Substitutions in a minibinder designed against a Bacteroidota secretion system C-terminal sorting domain-containing protein

Target sequence: MDKHLTVYPISTGDQLNVFATEELSCIRVMDMGGNVLTTTDNLHGKHDTMDIGSLPSATYIVEVTFQDKRTCRSVFVKM

Starting binder sequence: MSRRLRRVKRRVLREAKKMGVKDTGPLDEMFEEIAEDPEVAEAFAETIEKASPRRVRAYIKSVLANN

In silico complex, binder last:
């Protein structure tokens, strides 16, 4: 019945790979203070890649919005 | 699960053991979810294969912190 909504962010260099269990619509990257730093809209599929080259090394939050409007958040480290 | 993804899972679990992780359940669950979509599984496996051991360990910490 219910699909587990989750997202798996993987930071590799200047790229953030986002893998999800459902179809993506939007990805937002935020700092730990809650400031939205970058947003990518109009997505499809369960995998996408974002350019995070402008972000300093730190811990960030990624929030994805799925096609059905539900959201999921995860923490990742840019090294 | 594909042979490629099984190999990646084995590598990730090995790294987790080296880090002293006792409960790999969250990692096992992640791989089960990733394996459900073959296209996602292939992209994930390729991403991990290209990652250094240091990156893999950082990723393991992230997965465990989110659970």
């Amino acid at each position: 019945m219910d699909k587990h909504l989750t997202v798996y962010p993987i930071s590799t260099g200047d790229q953030l790979n986002v893998f999800a269990t459902e179809e993506l619509s939007c990805i937002r990257v935020m700092d730990m203070g809650g400031n939205v730093l970058t947003t990518t809209d109009n997505l499809h599929g369960k995998h996408d890649t974002m350019d995070i080259g402008s972000l300093p090394s730190a811990t960030y939050i990624v929030e994805v919005t799925f096609q059905d409007k539900r959201t999921c958040r995860s923490v990742f480290v840019k090294m | 699960m594909s042979r490629r993804l099984r190999r990646v899972k084995r590598r990730v679990l090995r790294e987790a053991k080296k880090m002293g992780v006792k409960d790999t359940g969250p990692l096992d669950e992640m791989f089960e979810e990733i394996a459900e979509d073959p296209e996602v599984a292939e992209a994930f496996a390729e991403t991990i294969e290209k990652a250094s051991p240091r990156r893999v360990r950082a990723y393991i910490k992230s997965v465990l912190a989110n659970n």

The site lay mainly on the target's strands, where Tyr8, Ile10 and Phe19 offered a largely nonpolar surface. The 67-residue helical binder met Tyr8 with Met30 and Glu33, and covered Ile10 and Phe19 with Val40, Phe44, Thr47 and Tyr59. All structures and binding changes described here were computed from predicted interfaces, not measured.

The first mutant combined Arg55Leu and Ala58Arg in helix 4, and its predicted binding was about level with that of the starting design. Both original residues had only grazed the target, whereas Leu55 rested against target Thr12, and Arg58 against target Val77 and Met79. Binder Asn66 lost its hydrogen bond to the target's Val75 backbone, perhaps offsetting these gains. The starting design remained the current lead.

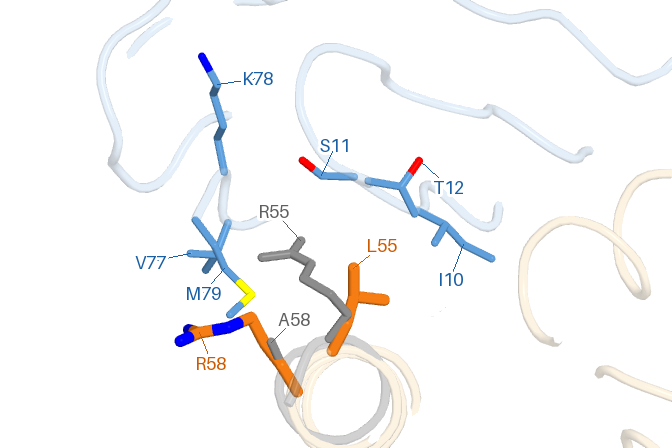
Arg55Leu and Ala58Arg near target Thr12, Val77 and Met79, with old side chains gray, new ones orange and target residues blue. Here and below, any dashes link polar atoms that lie close in one sampled model; the description keeps to bonds found in a majority of the models.

The Val40Ala and Phe44Leu mutant underperformed the current lead in modelled binding. Both smaller helix 3 side chains still reached target Phe19, but position 40 lost target Lys46 and position 44 lost target Ile10. The salt bridge from binder Asp37 to Lys46 also disappeared. The larger originals probably spanned this surface better.

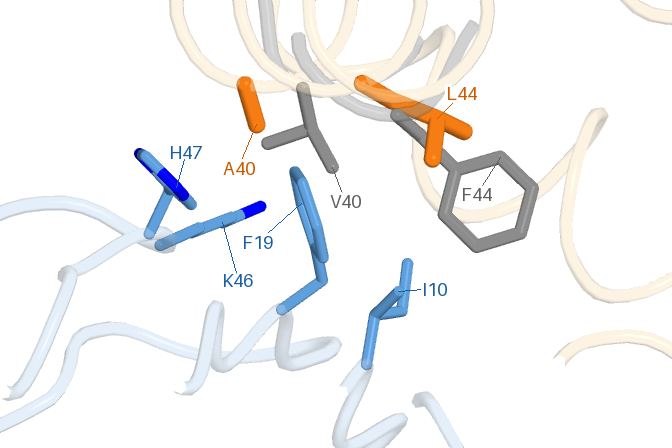
Val40Ala and Phe44Leu with target Ile10, Phe19, Lys46 and His47.

Carrying Ile34Val and Ala43Glu, the binder was predicted to be severely impaired relative to the current lead. Ile34 in helix 2 had lightly touched target Tyr8 and Phe19, and Ala43 in helix 3 had sat against target His47. The mutant could not be placed reliably. Burying a charge at position 43 may have been costly, although neither substitution was tested alone.

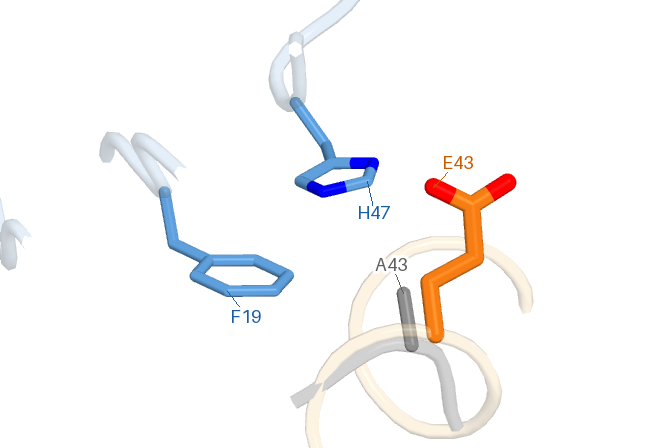
Ala43Glu beside target Phe19 and His47.

Computed binding strength for the Glu29Trp and Arg54Met mutant was lower than for the current lead. Position 29 in helix 2 exchanged a glancing contact with target His4 for one with Tyr8, while Met54 in helix 4 lay against target Met79 as arginine had. These contacts did not explain the decline.

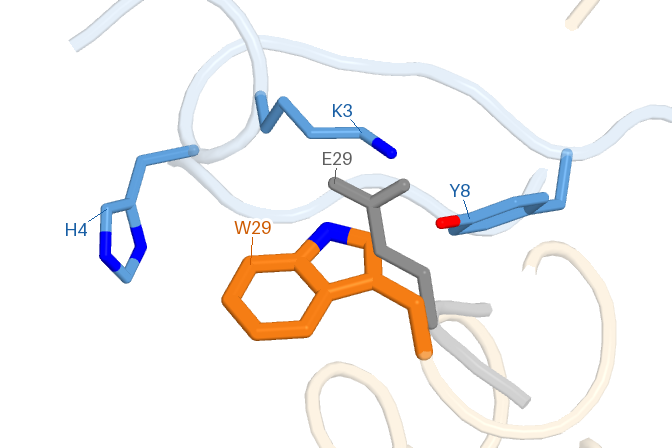
Glu29Trp with target Lys3, His4 and Tyr8.

The Ala43Ile and Ser62Thr mutant outperformed the current lead in predicted binding, and both substitutions were carried forward. Ile43 kept the contact with target His47 and extended to Phe19. In helix 4, Thr62 gave up serine's hydrogen bond to the target's Val75 backbone and only brushed Val75 and Phe76. Added nonpolar packing on the aromatic ring was a plausible source of the gain, but the two effects were not separated.

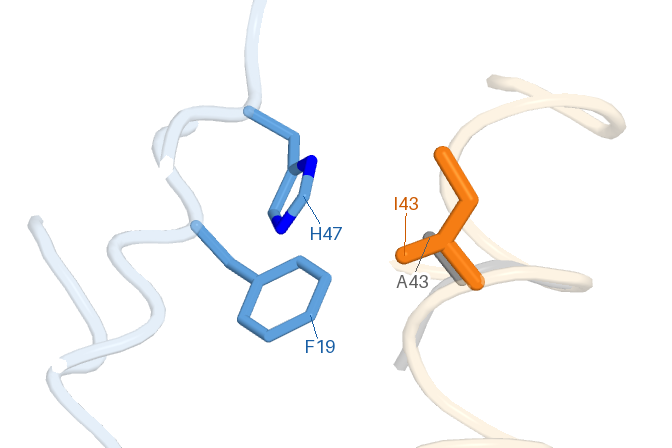
Ala43Ile beside target Phe19 and His47.

With Thr47Ala and Tyr59His, the binder was greatly impaired in modelled binding compared with the current lead. Thr47 in helix 3 had fitted against target Ile10, Asn17 and Phe19, whereas alanine scarcely reached Ile10. His59 in helix 4 still met Ile10, though with a smaller, more polar ring. Either change could have left this patch less well covered.

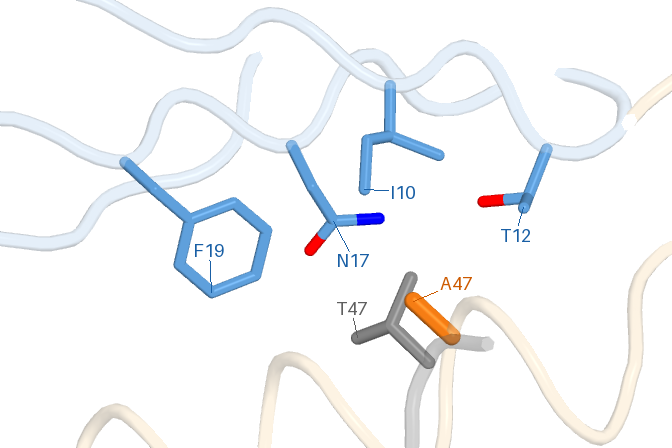
Thr47Ala with target Ile10, Thr12, Asn17 and Phe19.

Predicted binding strength for the Glu29Arg and Thr47Val mutant was higher than for the current lead, and both substitutions were kept. Arg29 only skimmed target Tyr8, and Val47 touched target Ile10, Asn17 and Phe19 more lightly than threonine had. Elsewhere, binder Ile34 gained contact with target Phe19, and binder Val63 with Tyr8. Valine preserves threonine's branched shape without its hydroxyl, which may have suited the nonpolar surroundings, but the contacts singled out neither substitution.

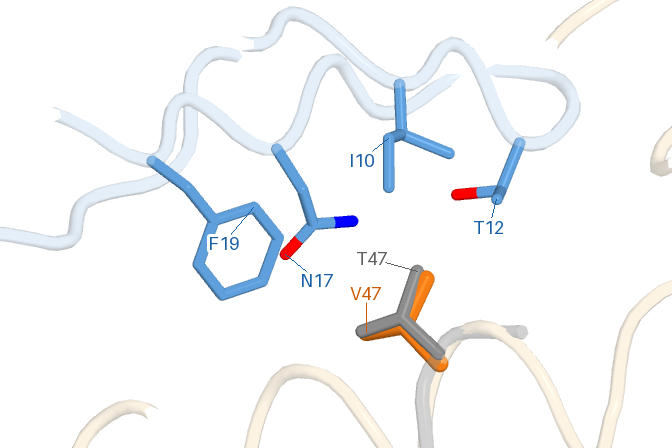
Thr47Val with target Ile10, Thr12, Asn17 and Phe19.

The Glu33Ser and Glu36Asp mutant was predicted to underperform the current lead. In helix 2, Glu33 had hydrogen-bonded to target Tyr8 and leaned on Thr21, while Glu36 had formed a salt bridge with target Lys3. Serine retained only faint contacts, and aspartate made no lasting one. Since aspartate kept the negative charge, reach appeared to matter for the salt bridge.

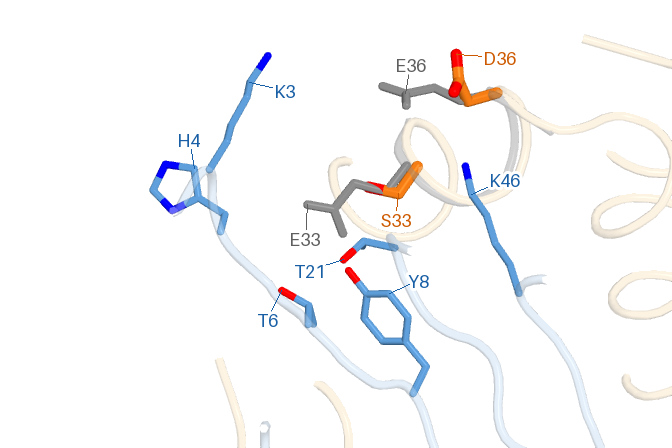
Glu33Ser and Glu36Asp near target Lys3, His4, Tyr8 and Thr21.

Carrying Arg55Ser and Asn66Gln, the binder was essentially unchanged in computed binding, and the current lead was retained. Ser55 lost arginine's hydrogen bond to the target's Ser11 backbone and most of its contact with Thr12. Gln66 kept the bond to target Ser74 and replaced the one to Val75 with bonds to Thr6 and the Val7 backbone. The polar gains and losses along helix 4 may have balanced.

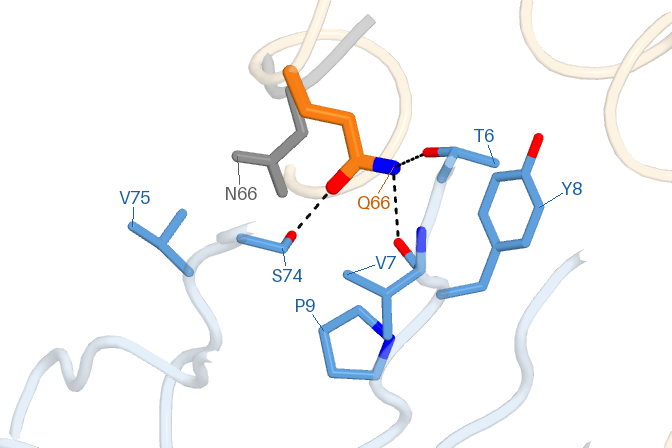
Asn66Gln near target Thr6, Val7, Ser74 and Val75.

Modelled binding strength for the Asp28Tyr mutant was higher than for the current lead, and it was adopted. Neither residue at this helix 2 position made a persistent contact with the target, so the contacts offered no explanation. An indirect effect was possible, as aspartate is generally unfavorable within a helix.

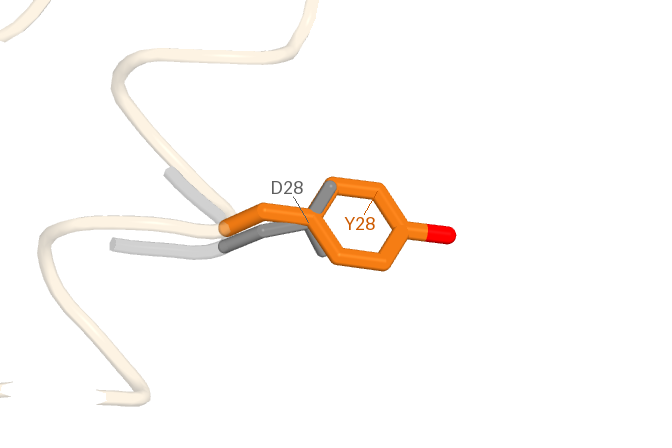
Asp28Tyr, with no target residue close enough to be drawn.

The Asn66Phe mutant paralleled the current lead in predicted binding and was not retained. The ring lay against target Val75 but could not reproduce asparagine's hydrogen bonds to Ser74 and the Val75 backbone. Binder Ile48 meanwhile gained contact with target Ile10. Those hydrogen bonds therefore seemed dispensable, or replaceable by nonpolar packing.

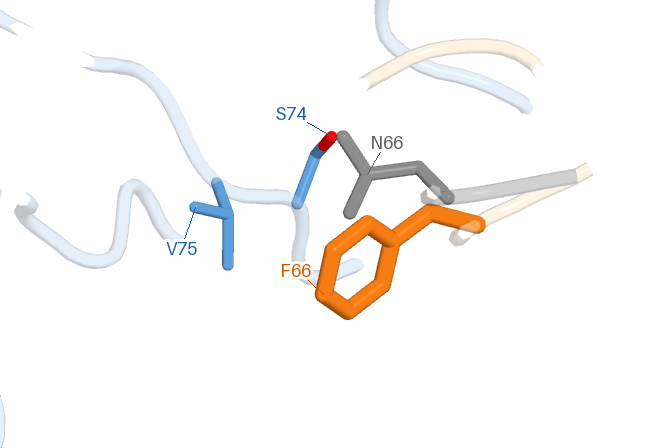
Asn66Phe beside target Ser74 and Val75.

With Glu36Gln and Arg54Trp, the binder was impaired in expected binding relative to the current lead. Neutral Gln36 lost the salt bridge to target Lys3 despite having glutamate's length, and bulky Trp54 made less contact with target Met79 than arginine had. This suggested that position 36 needed charge as well as reach, although Trp54 could also have been responsible.

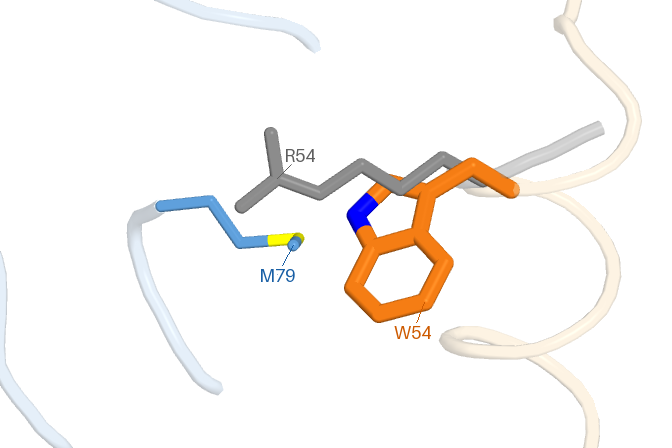
Arg54Trp beside target Met79.

Predicted binding strength for the Glu36Leu and Phe44Ile mutant was far lower than for the current lead. No dependable bound arrangement emerged. Leucine could not pair with the charge of target Lys3, and isoleucine lacked the flat ring that had spanned target Ile10 and Phe19, so both changes may have contributed.

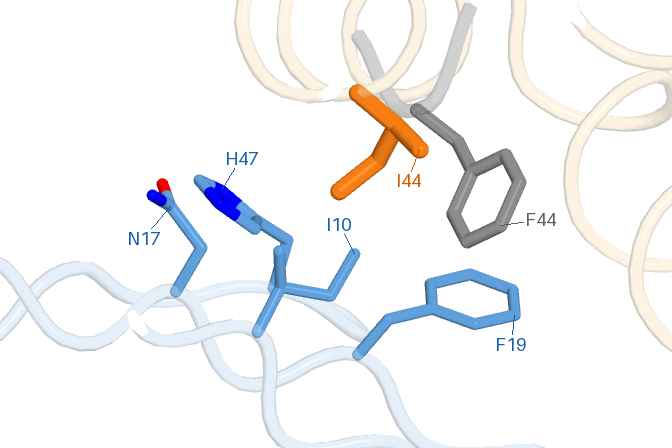
Phe44Ile with target Ile10, Asn17, Phe19 and His47.

The Phe44Arg mutant underperformed the current lead by a wide margin in computed binding. Its position on the target was uncertain, leaving no new contacts to interpret. This single substitution isolated position 44, where a flexible, charged side chain was presumably a poor replacement for an aromatic ring against target Ile10 and Phe19.

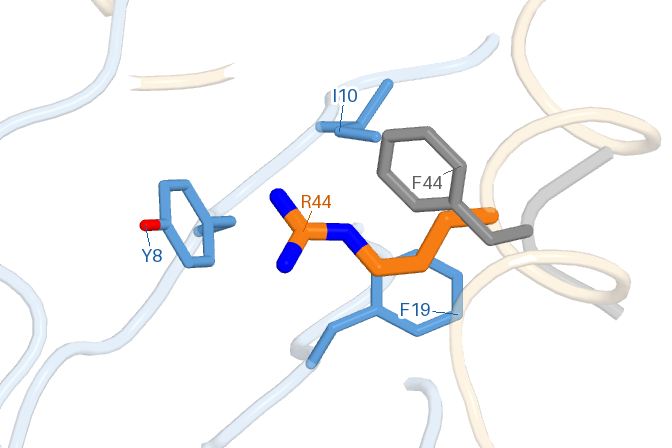
Phe44Arg with target Tyr8, Ile10 and Phe19.

Carrying Glu33Leu and Tyr59Asp, the binder was predicted to bind much more weakly than the current lead. Leu33 lay against target Tyr8 and Thr21 but lost glutamate's hydrogen bonds to His4 and Tyr8. Asp59 still met target Ile10 and added a hydrogen bond to the Ser11 backbone, while binder Val47 lost its packing against Ile10. The missing interactions and a charge beside nonpolar Ile10 probably outweighed the new bond.

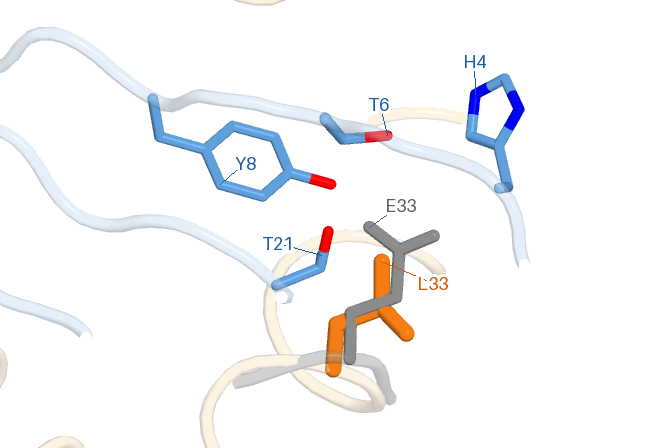
Glu33Leu with target His4, Thr6, Tyr8 and Thr21.

Modelled binding strength for the Asp37Glu and Ile48Thr mutant was far below that of the current lead. Asp37, in a loop, had only a marginal contact with target Lys46, as did Ile48 in helix 3 with target Ile10, and the mutant could not be positioned with confidence. Such light contacts did not account for the loss, though polar Thr48 might have disturbed the binder's own packing.

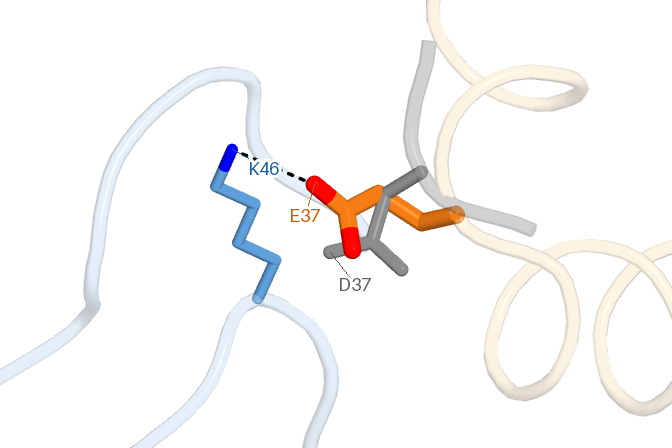
Asp37Glu beside target Lys46.

The best design overall carried Asp28Tyr, Glu29Arg, Ala43Ile, Thr47Val and Ser62Thr. It was predicted to bind far better than the starting design, through a confidently modelled interface.

Final binder sequence: MSRRLRRVKRRVLREAKKMGVKDTGPLYRMFEEIAEDPEVAEIFAEVIEKASPRRVRAYIKTVLANN

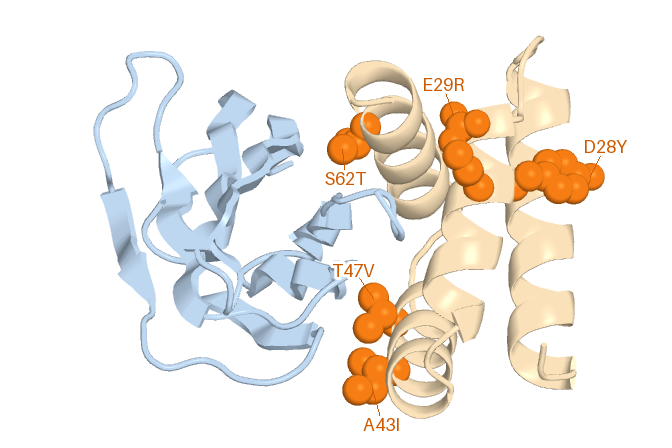
The final complex, with the target pale blue, the binder pale orange and side chains that differ from the start shown as orange spheres.

Taken together, the predictions favored a nonpolar helix 3 face over target Ile10, Phe19 and His47, with aromatic Phe44 flanked by branched Val40, Ile43 and Val47, and supported by Tyr59 from helix 4. Alongside this face, they favored long acidic side chains, with binder Glu33 hydrogen-bonding to target His4 and Tyr8, and binder Glu36 pairing with target Lys3. Tyrosine was preferred to aspartate at position 28 without any steady contact, while positions 55, 58 and 66 tolerated different chemistry. The predictions argued against shrinking residues 40, 44 or 47, placing glutamate at 43, arginine at 44 or aspartate at 59, and shortening or neutralizing Glu33 and Glu36. Only positions 28, 44 and 66 were varied alone, so the other preferences remained inferences from paired substitutions.